The target is a C-type lectin domain-containing protein from Dreissena polymorpha.

Target sequence: MLKMDNPKLTLFLFVCFQAETMASPPALTFCMDNWVAFKGSCYYFHHSAQSFTEAQHACLQMNSNLVQIDSEAEDKFIKDFLSYQTPNFWWVGLSDDDIEGIWSWVGSKDTPTFTDWFPGEPNNANNEDCAILDINHQFKWTDIACSKLLYSICEIQSESSAPEVIG

Starting minibinder sequence: MPGETEEERYRRFFEVRLPYLVRNLRLNAKPVIEENGGGPISEEDFQRLKYLAQRIVTAMEDYQ

The two are predicted to dock like this:
């Protein structure tokens, strides 16, 4: 059977393909112009002051979501990158708007597995609270009214074996 | 860009785009250096750094 060798052919093509791709970019980290790459994600730092909902809508128009920060490494990378930007506050994609008191990521609807709240945060002082990277607290996370007009970070998470085409 | 002066083109590239690309490479390299301690770099990390370096080369070629 010609297709009986598919697993072995797949392994063979995988091995041969790996040898050839050593001279080419990794499949997990192709980003569009003006997007920054880190560990299989592409990030866009949007310098337009918008409400949380407007910022998420803008990210959706770019086939992305407000950033979801899932690890210390990702958090550190974003903070370090922000330190070279114009000083500001930045939306991340975390809010308790869907279920009051329960924070979830706007794109995935998951609850956070990693957090970097500034001590005492979230304080949940208002209804409709949203998370920011707070420049006054070394970009640790604080909560603020979702209606504030702030910069934002969009993210495309790509873990497929097929690269996202750059340009 | 249509209507862009040569000075504006220079500033957009050398003061904005190029530093942005260099920053992307540097901040990807930082944790690789800190984690390896002089040991071998993973193939994935090496290819990522190489890709980011190529973005810089490509951007310079496009500037010409």
């Amino acid at each position: 059977m010609l297709k009986m060798d598919n697993p072995k052919l797949t392994l063979f093509l995988f091995v041969c393909f790996q040898a050839e791709t050593m001279a080419s970019p990794p499949a997990l980290t192709f980003c569009m112009d003006n997007w920054v790459a880190f560990k299989g994600s592409c990030y866009y730092f949007h310098h337009s002051a918008q409400s949380f909902t407007e910022a998420q809508h803008a990210c959706l128009q770019m086939n992305s979501n407000l950033v979801q920060i899932d690890s210390e490494a990702e958090d550190k990378f974003i903070k370090d990158f922000l330190s070279y930007q114009t000083p500001n506050f930045w939306w991340v994609g975390l809010s308790d708007d869907d279920i009051e008191g329960i924070w979830s990521w706007v794109g995935s609807k998951d609850t956070p597995t990693f957090t970097d709240w500034f001590p005492g945060e979230p304080n949940n002082a208002n209804n409709e609270d949203c998370a920011i990277l707070d420049i006054n607290h070394q970009f640790k996370w604080t909560d603020i009214a979702c209606s504030k007009l702030l910069y934002s970070i969009c993210e495309i998470q790509s873990e497929s074996s097929a690269p996202e085409v750059i340009g | 860009m249509p209507g862009e002066t040569e000075e504006e083109r220079y500033r957009r590239f050398f003061e904005v785009r190029l530093p942005y690309l260099v920053r992307n490479l540097r901040l990807n390299a930082k944790p690789v250096i800190e984690e390896n301690g002089g040991g071998p770099i993973s193939e994935e990390d090496f290819q990522r750094l190489k890709y980011l370096a190529q973005r810089i080369v490509t951007a310079m070629e496009d500037y010409q």

None of these binders was made or assayed, so all structures and effects on binding are predictions.

## Design 1

What happens when L27F puts an aromatic ring on the starting binder's first helix?

Prediction: The design ranks worse than the start. Binder Leu27 rests against target Phe77, Asp80 and Phe81, all on one helix. The phenylalanine variant cannot be placed reliably, perhaps because the ring fits this patch poorly.

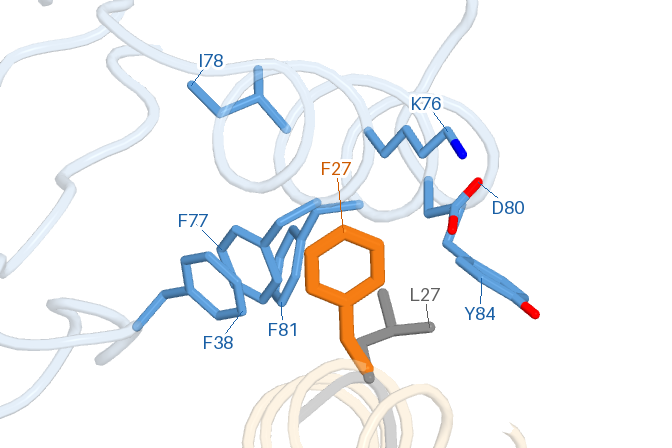
L27F overlaid on the earlier pose, with the old side chain gray, the new one orange and target residues, including Phe77, Asp80 and Phe81, blue. Dashes in these pictures mark polar contacts in a single prediction; the text follows the consensus of the predictions, so the two can differ.

## Design 2

How does a smaller side chain, L27V, fare at the same position?

Prediction: It too is disfavored by the calculation, and its binding pose is uncertain. Valine is hydrophobic but one carbon shorter than leucine, so it may not reach the target's Phe77 and Phe81.

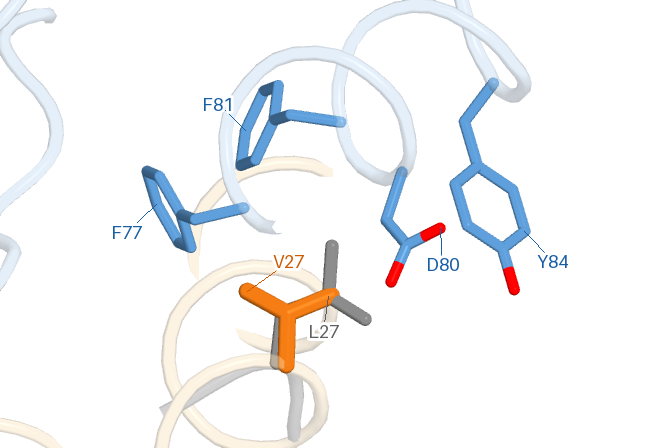
L27V overlaid on the earlier pose, beside target Phe77, Asp80, Phe81 and Tyr84.

## Design 3

What does R48Q/L52F do on the binder's second helix?

Prediction: The pair is inferior to the start by the score. Binder Arg48 lies against target Lys39, while binder Leu52 only grazes target Ala37. The variant has no dependable pose, and the two effects cannot be separated here.

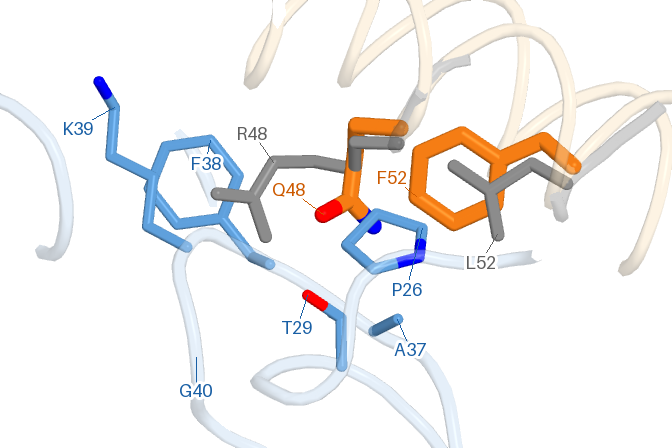
R48Q/L52F overlaid on the earlier pose, near target Thr29, Ala37 and Lys39.

## Design 4

And E43R/R55V, on the same helix?

Prediction: This is computed to be unfavorable. Binder Glu43 makes no lasting contact, whereas Arg55 hydrogen-bonds to the backbone of target Met32 and Trp35. Valine's side chain cannot make those bonds, a plausible cause, though neither substitution is isolated and the new pose is unresolved.

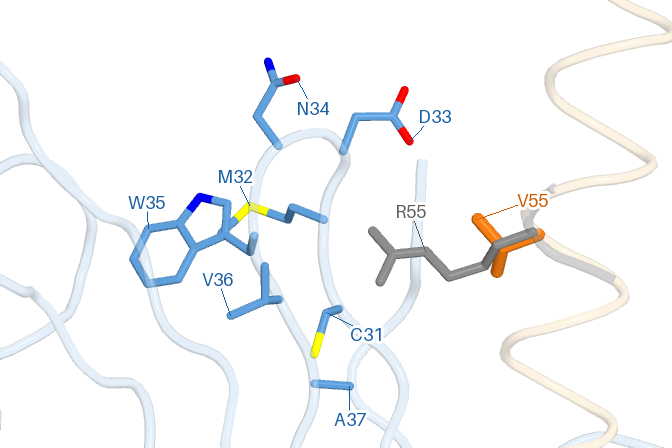
R55V overlaid on the earlier pose, near target Met32, Asp33 and Trp35.

## Design 5

What follows from replacing two arginines with R23G/R48V?

Prediction: The design ranks worse than the start. Binder Arg23, on the first helix, leans on target Phe81 and Tyr84, and binder Arg48 on target Lys39. Glycine removes a side chain and tends to loosen helices, but no trustworthy pose emerges and either substitution could be responsible.

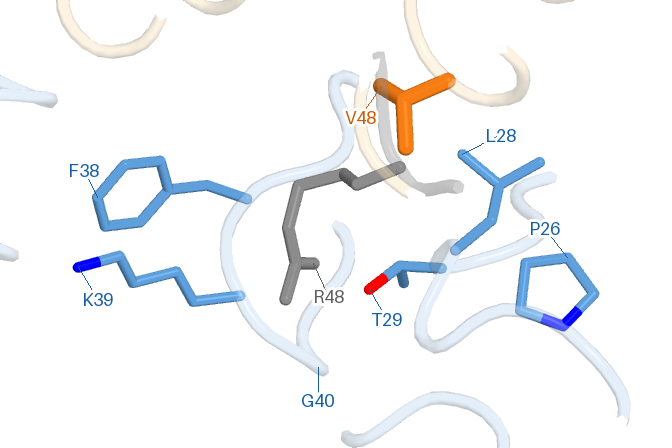
R48V with target Pro26, Thr29 and Lys39.

## Design 6

How does N24W/Q47L, with one substitution on each helix, compare?

Prediction: The modelled interface deteriorates. Binder Asn24 touches target Val36 and hydrogen-bonds to the Ala37 backbone, while binder Gln47 meets target Pro26. Tryptophan may be too bulky for asparagine's place, although a paired change with an uncertain pose cannot establish that.

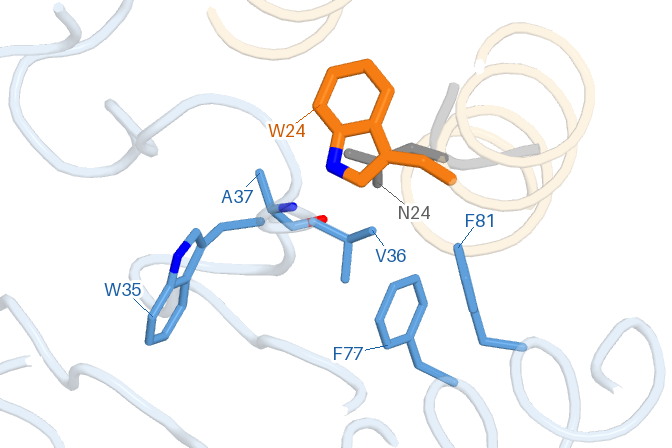
N24W overlaid on the earlier pose, among target Val36, Ala37, Phe77 and Phe81.

## Design 7

What is the effect of N28Y on the first helix?

Prediction: The calculation disfavors it. Binder Asn28 also hydrogen-bonds to the backbone of target Ala37, and it sits against Phe38. Tyrosine probably cannot reproduce that short-range bond, though the variant's placement is too doubtful to tell.

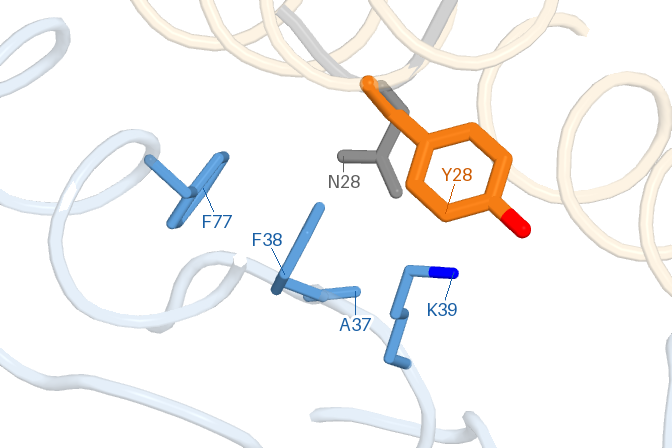
N28Y overlaid on the earlier pose, beside target Ala37, Phe38 and Lys39.

## Design 8

What if R23M replaces a charged side chain with a flexible, nonpolar one?

Prediction: The design is inferior to the start by the score. Methionine might seem suited to target Phe81 and Tyr84, which binder Arg23 contacts, yet no convincing pose results. Removing the charge is apparently not enough.

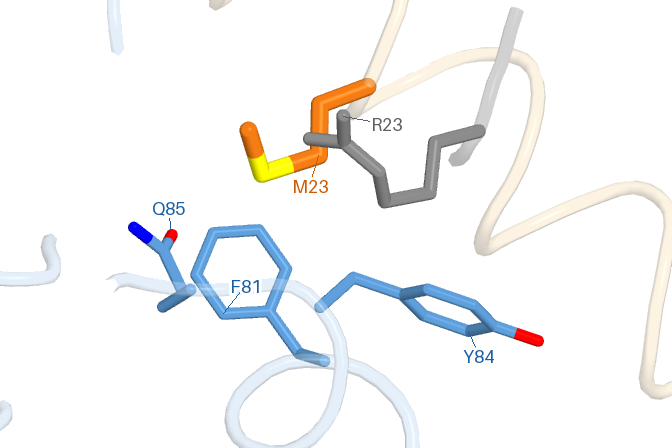
R23M with target Phe81, Tyr84 and Gln85.

## Design 9

Does exchanging one positive residue for another, K30R, matter?

Prediction: The ranking is about level, and the start remains the current lead. Like Lys30 on the binder's first helix, Arg30 forms a salt bridge with target Asp80. It also comes near the positive charge of target Lys76, and the pose shifts, with no net benefit.

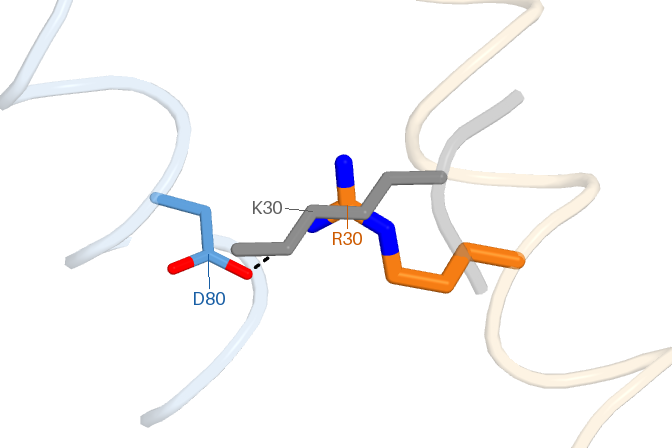
K30R with target Asp80.

## Design 10

How does a branched, nonpolar side chain fare in R23L?

Prediction: The design ranks far better and becomes the current lead. Binder Leu23 meets the same target residues as arginine did, Phe81 and Tyr84, and elsewhere binder Arg17 gains a salt bridge with target Asp33. Since methionine is disfavored here, leucine's compact, less flexible shape probably matters alongside its hydrophobicity.

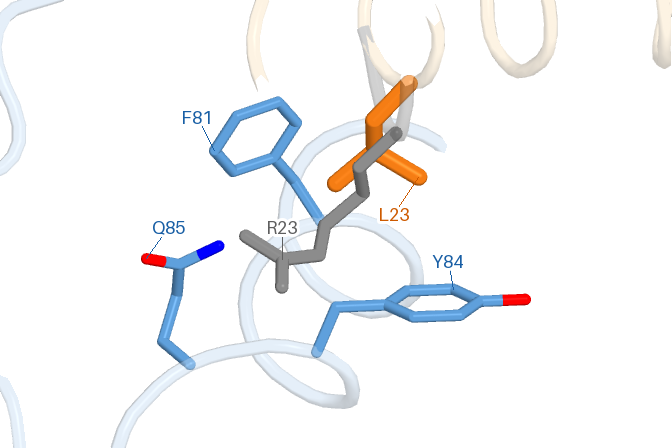
R23L with target Phe81, Tyr84 and Gln85.

## Design 11

With R23L carried forward, what does Y20T do on the first helix?

Prediction: The design is essentially tied with the current lead, which stays. Binder Tyr20 contacts target Val36 and Phe81, whereas Thr20 reaches only Phe81. The large ring and its contact with Val36 therefore appear dispensable.

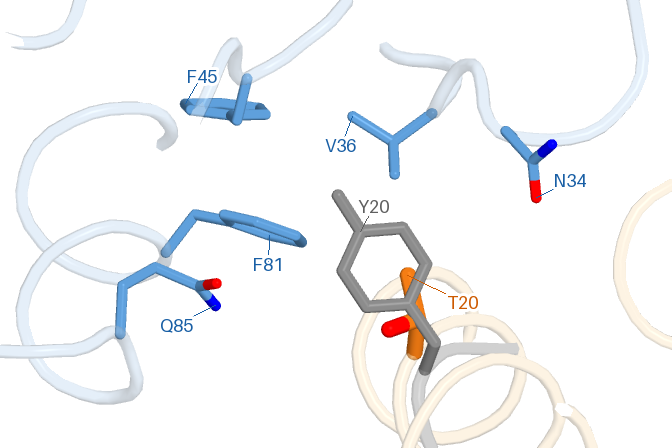
Y20T with target Val36, Phe45 and Phe81.

## Design 12

What comes of adding N24G/L27I to the current lead?

Prediction: The modelled interface deteriorates sharply. Binder Asn24 engages target Val36 and the Ala37 backbone, and binder Leu27 now contacts target Phe77, Asp80, Phe81 and Tyr84. Glycine deletes the amide side chain, while isoleucine moves leucine's branch toward the backbone. Either could explain why no reliable pose is found.

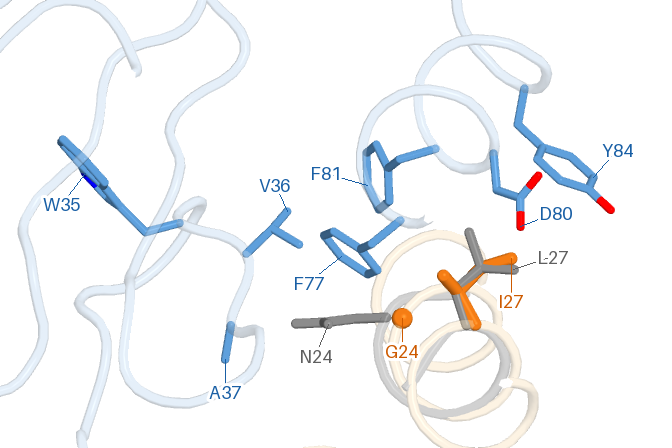
N24G/L27I overlaid on the earlier pose, near target Val36, Ala37, Phe77 and Phe81.

## Design 13

Where does Y20I/N28Y stand?

Prediction: It ranks far worse than the current lead. Binder Tyr20 contacts target Val36 and Phe81, and binder Asn28 contacts target Ala37 and Phe38, but their replacements cannot be positioned with confidence. N28Y is the likelier culprit, being unfavorable alone in the starting binder, though Y20I may contribute.

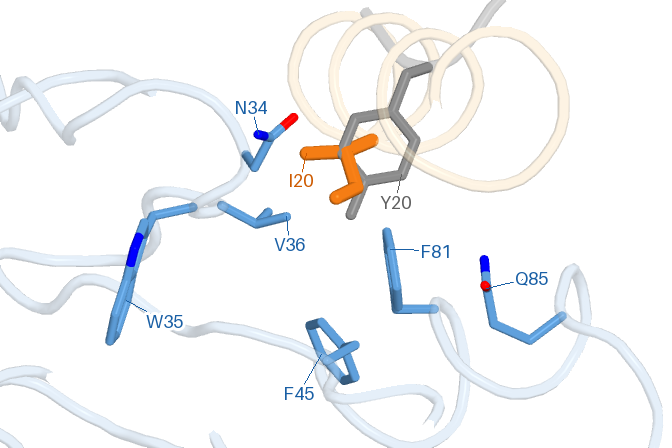
Y20I with target Val36, Phe45 and Phe81.

## Design 14

What happens with the combination Y20T/R48Q?

Prediction: It is superior by the score and becomes the current lead. Binder Thr20 again keeps only the contact with target Phe81. Binder Arg48 hydrogen-bonds to the backbone of target Lys39 but sits close to its positive charge. Neutral Gln48 instead rests on target Thr29 and bonds to that backbone.

Because Y20T alone changes little, the gain points to R48Q, which plausibly relieves repulsion while still supplying a hydrogen bond. Its poorer showing in design 3 may reflect L52F or the absence of Leu23.

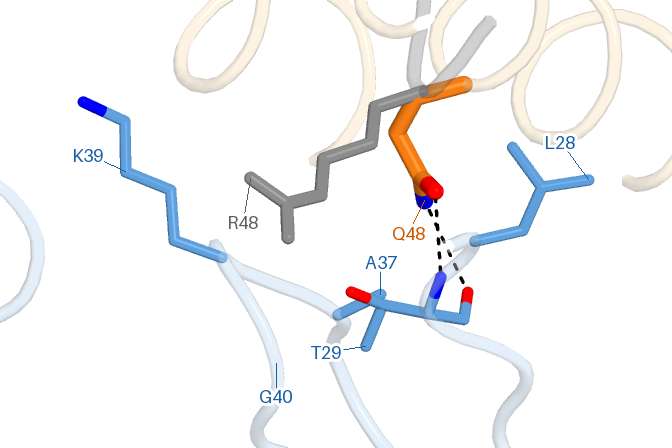
R48Q with target Leu28, Thr29 and Lys39.

## Design 15

With Y20T/R23L/R48Q in place, how does L27S/Y51W fare?

Prediction: It is computed to be strongly unfavorable. Binder Ser27 retains target Phe77 but loses leucine's contacts with Asp80 and Phe81. On the binder's second helix, Trp51 touches target Phe30 and Cys31 but lacks Tyr51's hydrogen bond to the Cys31 backbone. Both losses may count, and a new salt bridge from binder Arg26 to target Asp80 does not compensate.

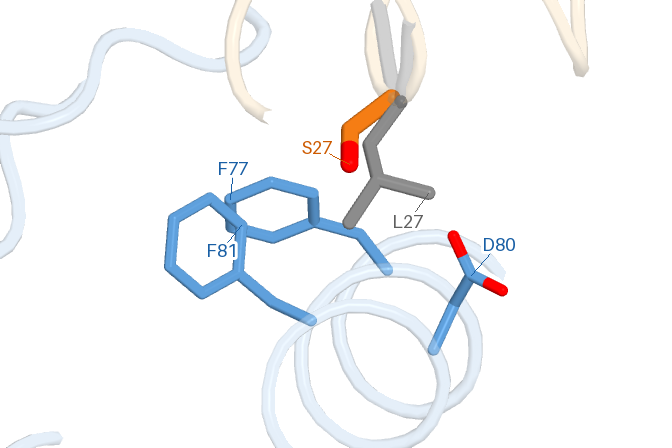
L27S with the old binder overlaid on the new pose, beside target Phe77, Asp80 and Phe81.

## Design 16

What does N28Y alone do to the current lead?

Prediction: The design ranks worse. Binder Tyr28 still lies against target Phe38, but the hydrogen bond to the Ala37 backbone disappears. Binder Thr20 and Pro31 also lose touch with target Phe81 and Phe38, respectively. Binder Arg17 gains packing against target Asp33, and binder Asp45 a salt bridge with target Lys39, yet these apparently cannot replace asparagine's bond and fit.

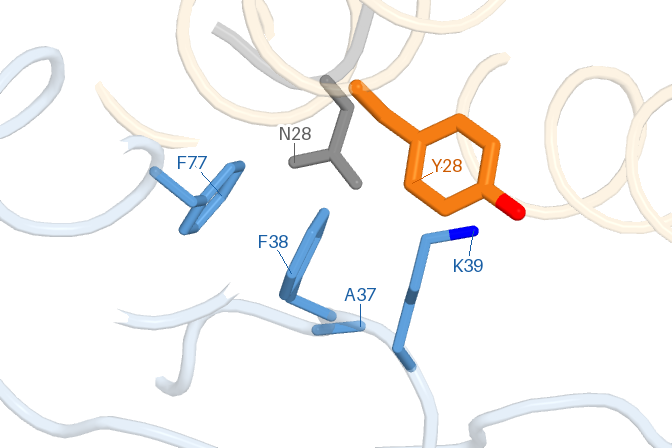
N28Y with target Ala37, Phe38, Lys39 and Phe77.

## Design 17

What if N24D turns an amide into an acid of similar size?

Prediction: The substitution is disfavored by the calculation. Binder Asp24 keeps the contact with target Val36 and a hydrogen bond to the Ala37 backbone, and adds packing on Ala37, so local contacts do not explain the result. Elsewhere, binder Arg17 settles against target Asp33, while binder Thr20 and Pro31 again lose their contacts. Partly burying a charge may carry a cost.

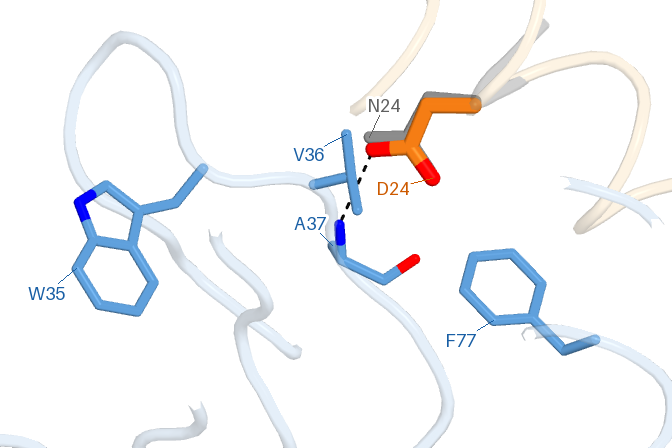
N24D with target Trp35, Val36, Ala37 and Phe77.

## Design 18

How does the aromatic substitution L23Y compare?

Prediction: It is far inferior to the current lead by the score. Binder Leu23 nestles against target Phe81 and Tyr84, whereas the tyrosine variant has no well-defined pose. Its larger, rigid ring may not fit there.

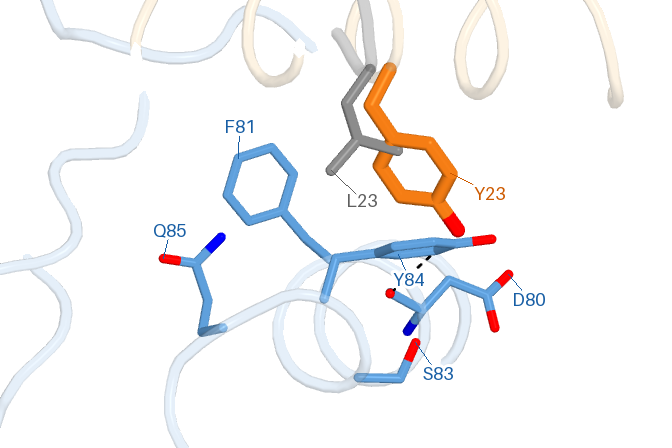
L23Y with target Asp80, Phe81, Tyr84 and Gln85.

## Across the series

Which design ranks highest overall?

Prediction: Design 14, carrying Y20T/R23L/R48Q, ranks far better than the start, and its interface is modelled with confidence.

Final sequence: MPGETEEERYRRFFEVRLPTLVLNLRLNAKPVIEENGGGPISEEDFQQLKYLAQRIVTAMEDYQ

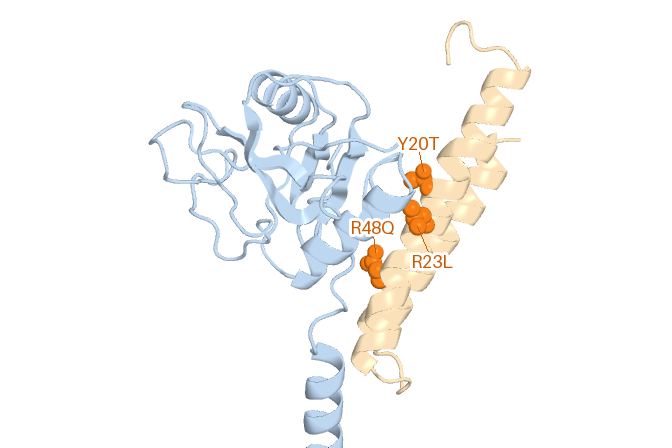
The whole final complex, with the target pale blue, the binder pale orange and the Y20T/R23L/R48Q side chains as orange spheres.

What does this target want from a binder?

The predictions favor leucines at binder positions 23 and 27, against the target helix bearing Phe77, Phe81 and Tyr84. Shape seems to matter as well as hydrophobicity, since methionine or tyrosine at 23 and phenylalanine or valine at 27 all rank worse.

They also favor polar side chains that reach the target's exposed backbone. Binder Asn24 and Asn28 bond to target Ala37, binder Gln48 to target Thr29, binder Tyr51 to target Cys31, and binder Arg55 to target Met32 and Trp35. Support for Tyr51 and Arg55 is less direct, as both change only in paired substitutions. Around this core, binder Arg17, Lys30 and Glu35 form salt bridges with target Asp33, Asp80 and Lys39, respectively. Binder position 20 accepts tyrosine or threonine, and position 30 lysine or arginine.

The calculations argue against resizing either leucine, placing an acid at 24 or tyrosine at 28, and, more tentatively, keeping a positive charge at 48 beside target Lys39.